Designing a minibinder for a HalOD1 domain protein

The target is a HalOD1 output domain-containing protein from Halobacteria.

Target sequence: MDDENSPEADDRPAVTTREAFQKTLRKLVVEADANGVDVRGSWPVVRGDETKQWDVEITRLARSSSAHVDTTGSPVASIVEAVAARDGVAPTDLPPLQDAIDHEVLDTLLETDDGARRHVRFQYCGYEITVRADGSIRLDG

Starting binder: SRKEMLKEMKEKIRYLVEEKGDQEEAYTFIIEVHALGLVDKKALKELKEQFRKSLRIYNRRKAAQ

Computed backbone of the complex, before any changes:
């Protein structure tokens, strides 16, 4: 029986390092998502009698080393999000993708879905990025 | 002009977040304009500030329902 005590205890492990914070946050977000909680959005954090306030913004990141541009997606945003997720940084912390490839090359590729035979390959942020006409994105680094 | 373009981008972010409640699309738009090289670091900071401001407004209204 997985029925533990009432969850009013303050018996959580101390979060004393950046790494412990990341691990705890990951566990919380994954658990909430698995239970159907929409974690996206702005989550203000205010300790009761303190003047310090935090705003935690949770936004869905691109999937890991393989991603996909669907019919409503942005190929530019999808590539940048995939690399940012792999590097553990915000997408806006990366150099502009336009410096690595002209977005019109990507747009043209995706207009002609020929069963993923056509592809574009380029270097960005230390990865070799392969984008296929079917919208699949591969990162090799 | 660049000032007019930045003003329009801020308004699009405001609209998407405050009127449509579509924070994800607004954030994707910020990623796009940065990735396309359409904004410099200063302009990007302004877009992020607009996004955060609009999120606070949206969340405050939702909490008051």
């Amino acid at each position: 029986m997985d029925d533990e005590n009432s969850p009013e205890a303050d018996d959580r492990p101390a979060v004393t390092t950046r790494e412990a914070f990341q691990k705890t946050l990951r566990k919380l977000v994954v658990e909430a998502d698995a239970n159907g909680v929409d974690v996206r959005g702005s989550w203000p954090v205010v300790r009761g009698d303190e003047t310090k306030q935090w705003d935690v913004e949770i936004t869905r990141l691109a999937r890991s080393s393989s991603a996909h541009v669907d019919t409503t997606g942005s190929p530019v945003a999808s590539i940048v999000e995939a690399v940012a997720a792999r590097d553990g940084v915000a997408p806006t912390d990366l150099p502009p993708l336009q410096d690595a490839i002209d977005h019109e090359v990507l747009d043209t590729l995706l207009e002609t879905d020929d069963g993923a035979r056509r592809h574009v390959r380029f270097q960005y942020c230390g990865y070799e990025i392969t984008v296929r006409a079917d919208g699949s994105i591969r990162l090799d680094g | 002009s660049r000032k007019e373009m930045l003003k329009e981008m801020k308004e699009k972010i405001r609209y998407l977040v405050e009127e449509k409640g579509d924070q994800e699309e607004a954030y994707t738009f910020i990623i796009e304009v940065h990735a396309l090289g359409l904004v410099d670091k200063k302009a990007l900071k302004e877009l992020k500030e607009q996004f955060r401001k609009s999120l606070r407004i949206y969340n405050r209204r939702k909490a008051a329902q």

Every structure and effect described here comes from computational prediction of the interface, not from measurement.

The first candidate edits the binder with E24S, H34N, F51Y and R56Y, and is predicted to strengthen binding. Position 24 trades a salt bridge with target R40 for a hydrogen bond to target D38 and a backbone hydrogen bond to R40, perhaps easing repulsion between two acids. The new tyrosines, Y51 and Y56, reach target S42 and V46 from previously idle positions, while N34 loses the histidine's hydrogen bonds to the backbone of target T92 and L94. The pose also shifts, bringing binder Y27 to target R40, G41 and E57, so no single edit can take the credit. All four carry forward in the incumbent, the best design so far.

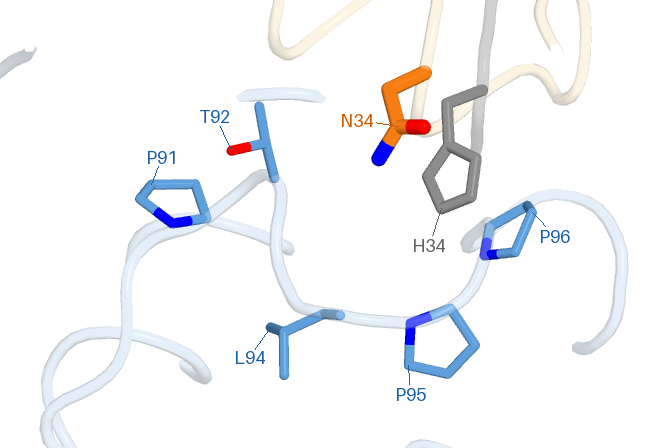
H34N beside target P91, T92, L94 and P96, with the old side chain gray, the new one orange and target residues blue. Only one of the repeated predictions is pictured each time, with dashes for its possible hydrogen bonds; the discussion ignores those that don't recur across predictions.

E32L with L55N is predicted to weaken binding. Leucine at 32 rests against target S74, V76 and A77 but cannot keep the glutamate's hydrogen bond to S74. The polar N55 gives up packing against target W43 and P44, a surface that probably prefers a hydrophobic partner. The incumbent stays.

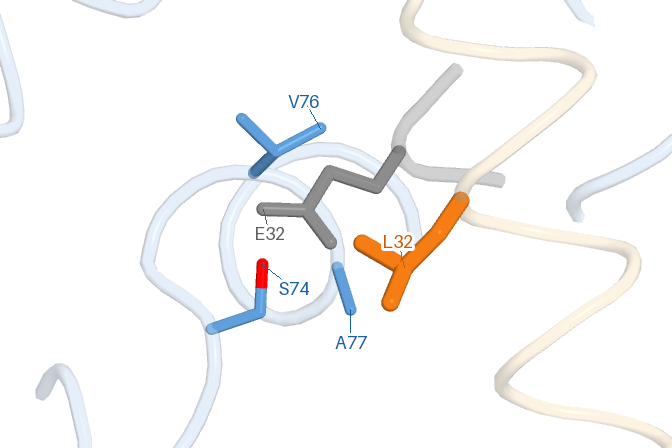
E32L beside target S74, V76 and A77.

For A35W and R52Y, the prediction is much weaker binding, and both are dropped. The binder can no longer be placed reliably. In the incumbent, A35 forms backbone-to-backbone hydrogen bonds with target L97 and Q98, an approach likely too close for tryptophan. Replacing binder R52, which lies against target S42, P44 and D55, may also contribute.

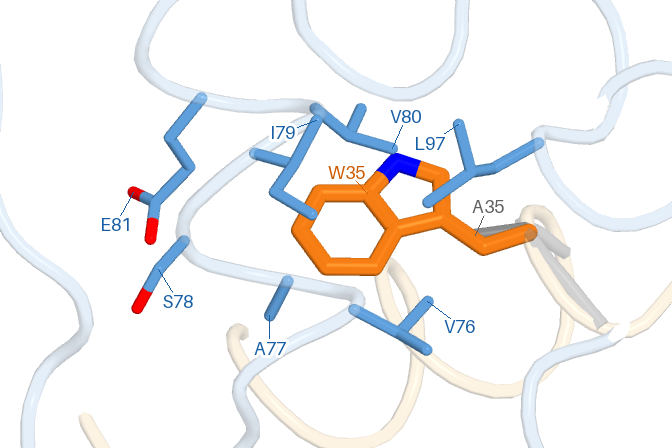
A35W laid onto the incumbent's pose, near target V76, A77, V80 and L97.

Pairing T28S with E32R is predicted to weaken binding, so the incumbent holds. Binder T28 loses its hydrogen bond to target R40, and E32 its bond to target S74, with both replacements only grazing the surface. Binder S24 and Y27 also lose contact with R40, suggesting that the residues around this arginine support one another.

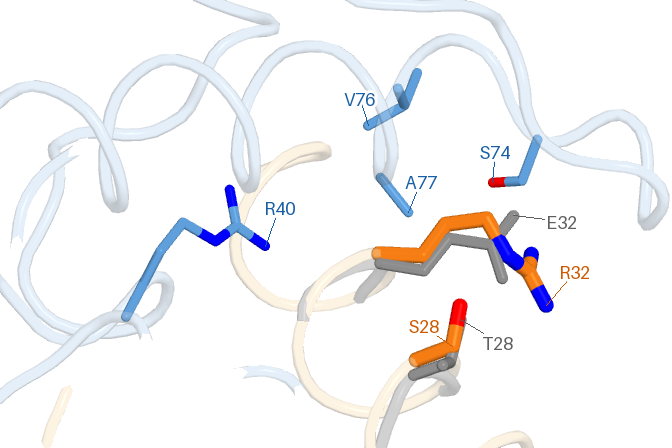
E32R and T28S with target R40, S74, V76 and A77.

A candidate carrying S24L and L36E is predicted to weaken binding sharply and is set aside. With no dependable bound structure, only the old contacts offer clues. Leucine cannot make the serine's hydrogen bond to target D38, and glutamate puts a charge where binder L36 lay against target V76 and H103.

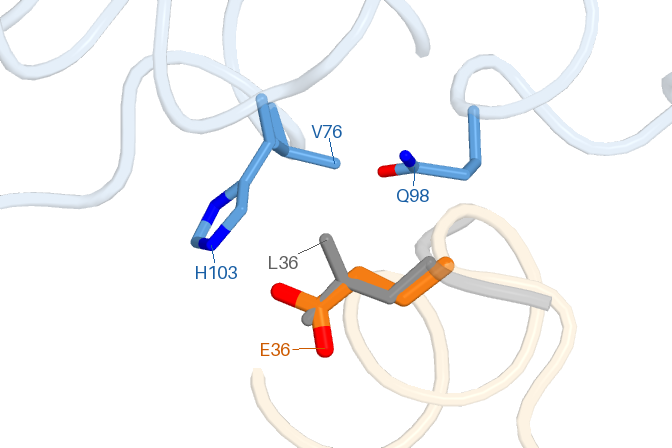
L36E beside target V76, Q98 and H103.

Together, I30Q, I31F, E32Q and R52W bring a large predicted loss of binding, and none is kept. The binding mode becomes uncertain. One suspect is position 31, where isoleucine fits among target A77, V80, E81 and P91 and a phenyl ring may not, but the other edits cannot be ruled out.

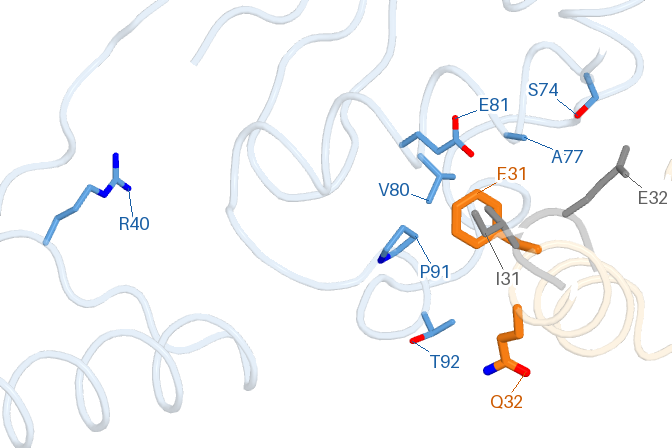
I31F and E32Q near target S74, A77, V80, E81 and P91.

I30L with N59W is predicted to strengthen binding. Where the asparagine had no lasting contact, W59 lies against target W43 and P44, whose rings suit a broad aromatic partner. Position 30 only brushes target T92 either way, making W59 the likelier cause, though it is not isolated. Elsewhere, binder N34 gains a hydrogen bond to the target L94 backbone, and binder K48 and R52 gain salt bridges to target D93 and E57, as a few other contacts lapse. This becomes the incumbent.

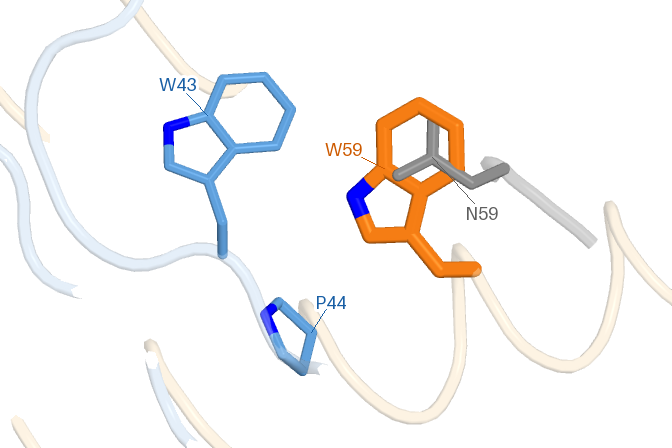
N59W beside target W43 and P44.

Q23N and Y27F are predicted to weaken binding greatly, and are discarded. Position 23 loses a faint contact with target W43, while F27 still meets target R40 and G41 and adds P91. The missing tyrosine hydroxyl might matter, but the contacts do not explain so large an effect.

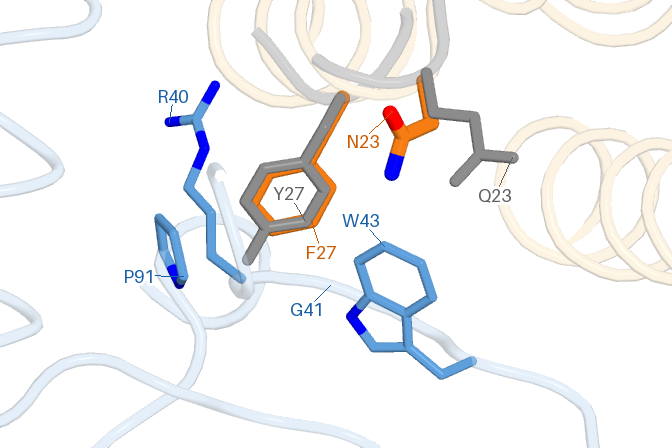
Y27F and Q23N with target R40, G41, W43 and P91.

Combining E32S, N34H, K48L and Y56I gives weaker predicted binding, leaving the incumbent in place. S32 still hydrogen bonds to target S74, and I56 still meets target V46. However, H34 keeps the bond to the target L94 backbone without the one to T92, and L48 loses the lysine's hydrogen bond to target T92 and salt bridge to D93. A looser hold on that loop is a plausible cause, although binder W59 also loses its packing.

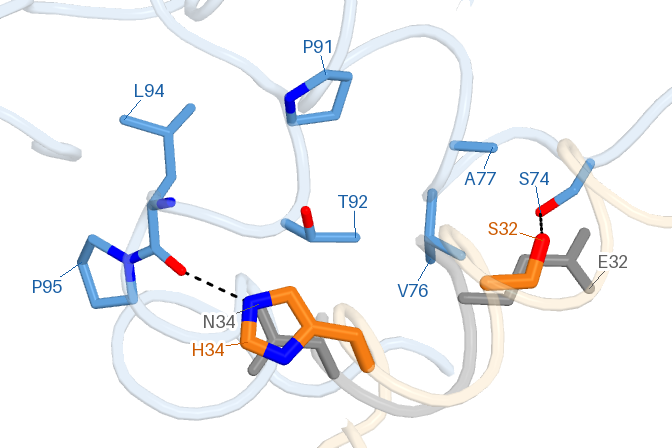
N34H and E32S near target S74, T92 and L94.

With E32N, N34Q, L36M and L55I, binding is predicted to weaken substantially, and the candidate is rejected. N32 preserves the bond to target S74, but Q34 drops the hydrogen bond to target T92, M36 leaves target V76, and I55 leaves target S42. Binder R52 also loses its salt bridges to target D55 and E57. Small changes in length and branching may be adding up.

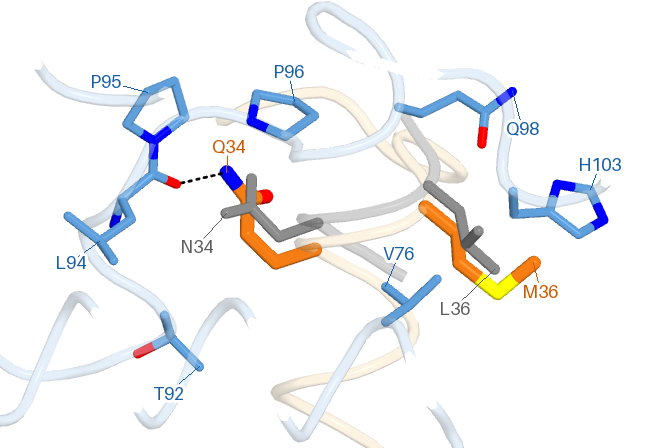
N34Q and L36M near target V76, T92, L94 and H103.

Y51S plus W59L leaves predicted binding about the same, so the incumbent is retained. Y51 was only skimming the target, W59 covered target W43 and P44, and neither replacement holds a contact. Binder L55 picks up target W43, which may compensate. The tryptophan therefore looks dispensable here.

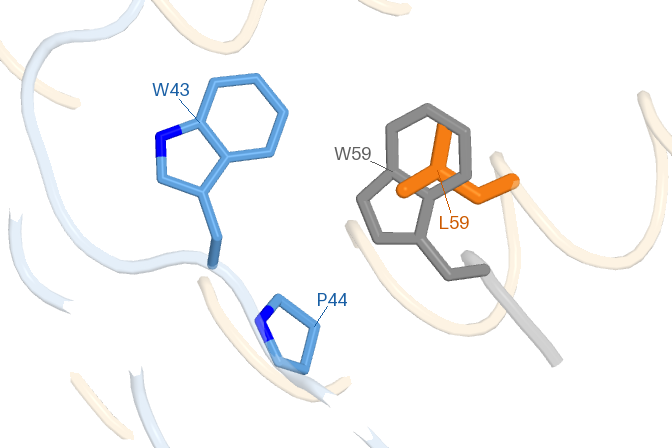
W59L beside target W43 and P44.

Weaker binding is predicted for N34Q with Y51A, and neither carries forward. The longer amide at 34 again bonds to the backbone of target L94 but not T92, while A51 loses the tyrosine's light contact around target S42. Since the previous candidate tolerated losing that tyrosine, N34Q is the stronger suspect.

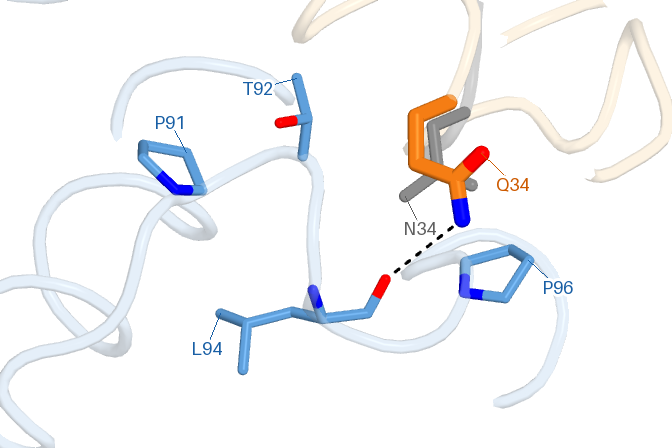
N34Q beside target P91, T92, L94 and P96.

A35K and L36E are predicted to weaken binding severely, and the incumbent stands. No trustworthy complex emerges. Both edits put charges where nonpolar binder residues sat close to target L97 and V76, so crowding and the cost of burying charge are reasonable explanations.

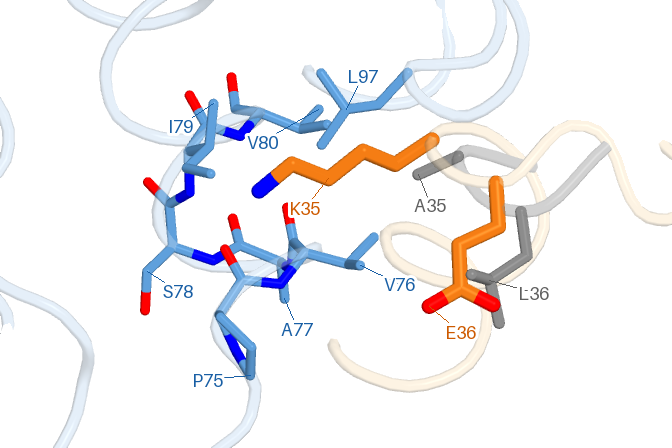
A35K and L36E laid onto the incumbent's pose, near target V76, A77, V80 and L97.

Q50E with R60S is predicted to strengthen binding. Binder position 50 has no stable contact before or after, and position 60 exchanges a salt bridge with the target's E50 for a glancing touch on target V46. Binder Y51 gains a hydrogen bond to the target S42 backbone, which may reflect a small adjustment of the helix, but the edited residues' own contacts do not explain the gain. Both edits join the incumbent.

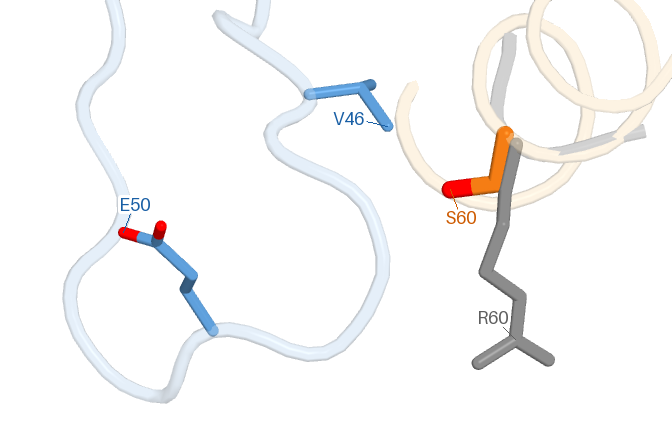
R60S beside target V46 and E50.

Predicted binding weakens steeply with E32R and A35I, so both are dropped. The binder finds no convincing placement. Branched isoleucine may obstruct the close backbone pairing with target L97 and Q98, while arginine reverses the charge of the residue that bonded to target S74.

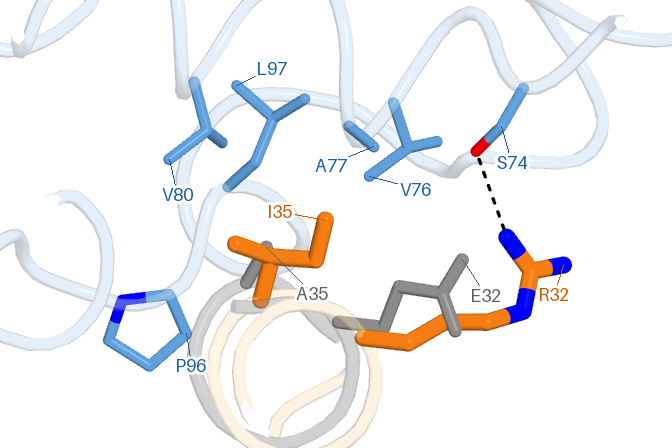
A35I and E32R laid onto the incumbent's pose, near target S74, V76, V80 and L97.

Y51F with R52Q is predicted to weaken binding and is not adopted. Without its hydroxyl, residue 51 loses the hydrogen bond to the target S42 backbone, a bond the incumbent lacked when Y51S was tolerated. Position 52 makes only light contact either way, though losing its positive charge near target D55 and E57 could also count.

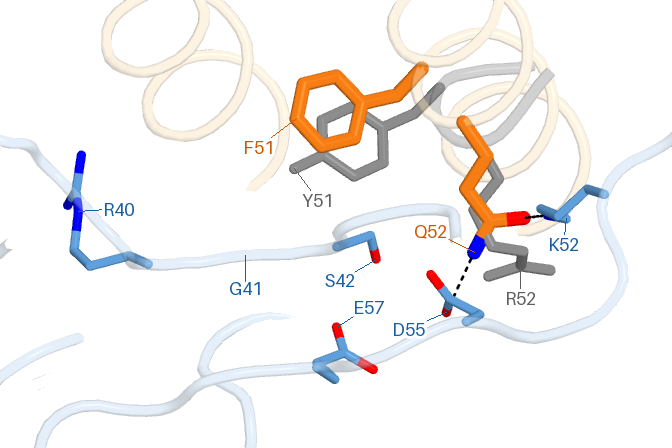
R52Q and Y51F near target S42, D55 and E57.

For E32I and N34S, the prediction is weaker binding, and the incumbent remains. I32 still touches target S74 and S34 still touches target T92, but the hydrogen bonds at both positions are gone. Isoleucine has no polar group, and serine is probably too short to bridge the backbone of target T92 and L94.

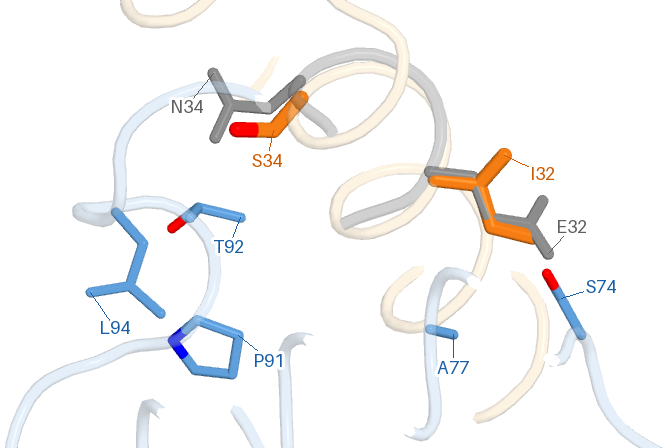
N34S and E32I near target S74, T92 and L94.

The best design overall carries E24S, I30L, H34N, Q50E, F51Y, R56Y, N59W and R60S, and is predicted to bind far more strongly than the start.

Final binder: SRKEMLKEMKEKIRYLVEEKGDQSEAYTFLIEVNALGLVDKKALKELKEEYRKSLYIYWSRKAAQ

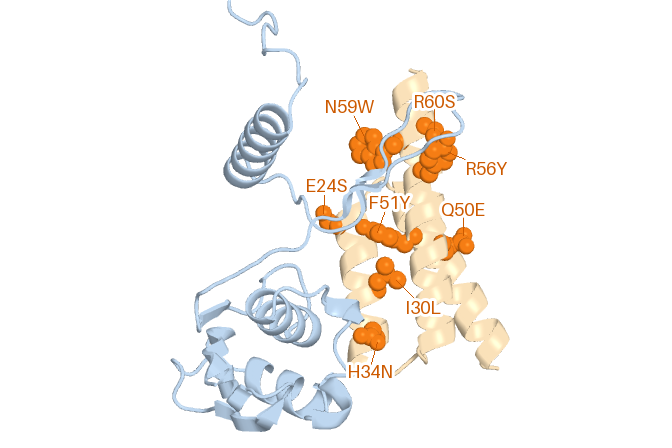
The final complex, with the target pale blue, the binder pale orange and side chains changed from the start as orange spheres.

Because edits always came in groups, the preferences at each position are inferences. On the binder's second helix, the predictions favor a compact nonpolar center: I31 against target A77, V80 and P91, a small A35 beside the target L97 and Q98 backbone, and L36 against target V76 and H103. Around it they favor well-matched polar groups, with S24, Y27 and T28 near target D38 and R40, E32 at target S74, and N34 bridging target T92 and L94.

On the third helix, they favor K48 at target T92, a tyrosine at 51 for the target S42 backbone, and hydrophobic or aromatic residues at 55 and 56 over target P44 and V46. Tryptophan at 59 fits but appears optional. They argue against bulk at 35, charge at 35 or 36, a longer or shorter side chain at 34, and trading the surrounding hydrogen bonds for simple packing.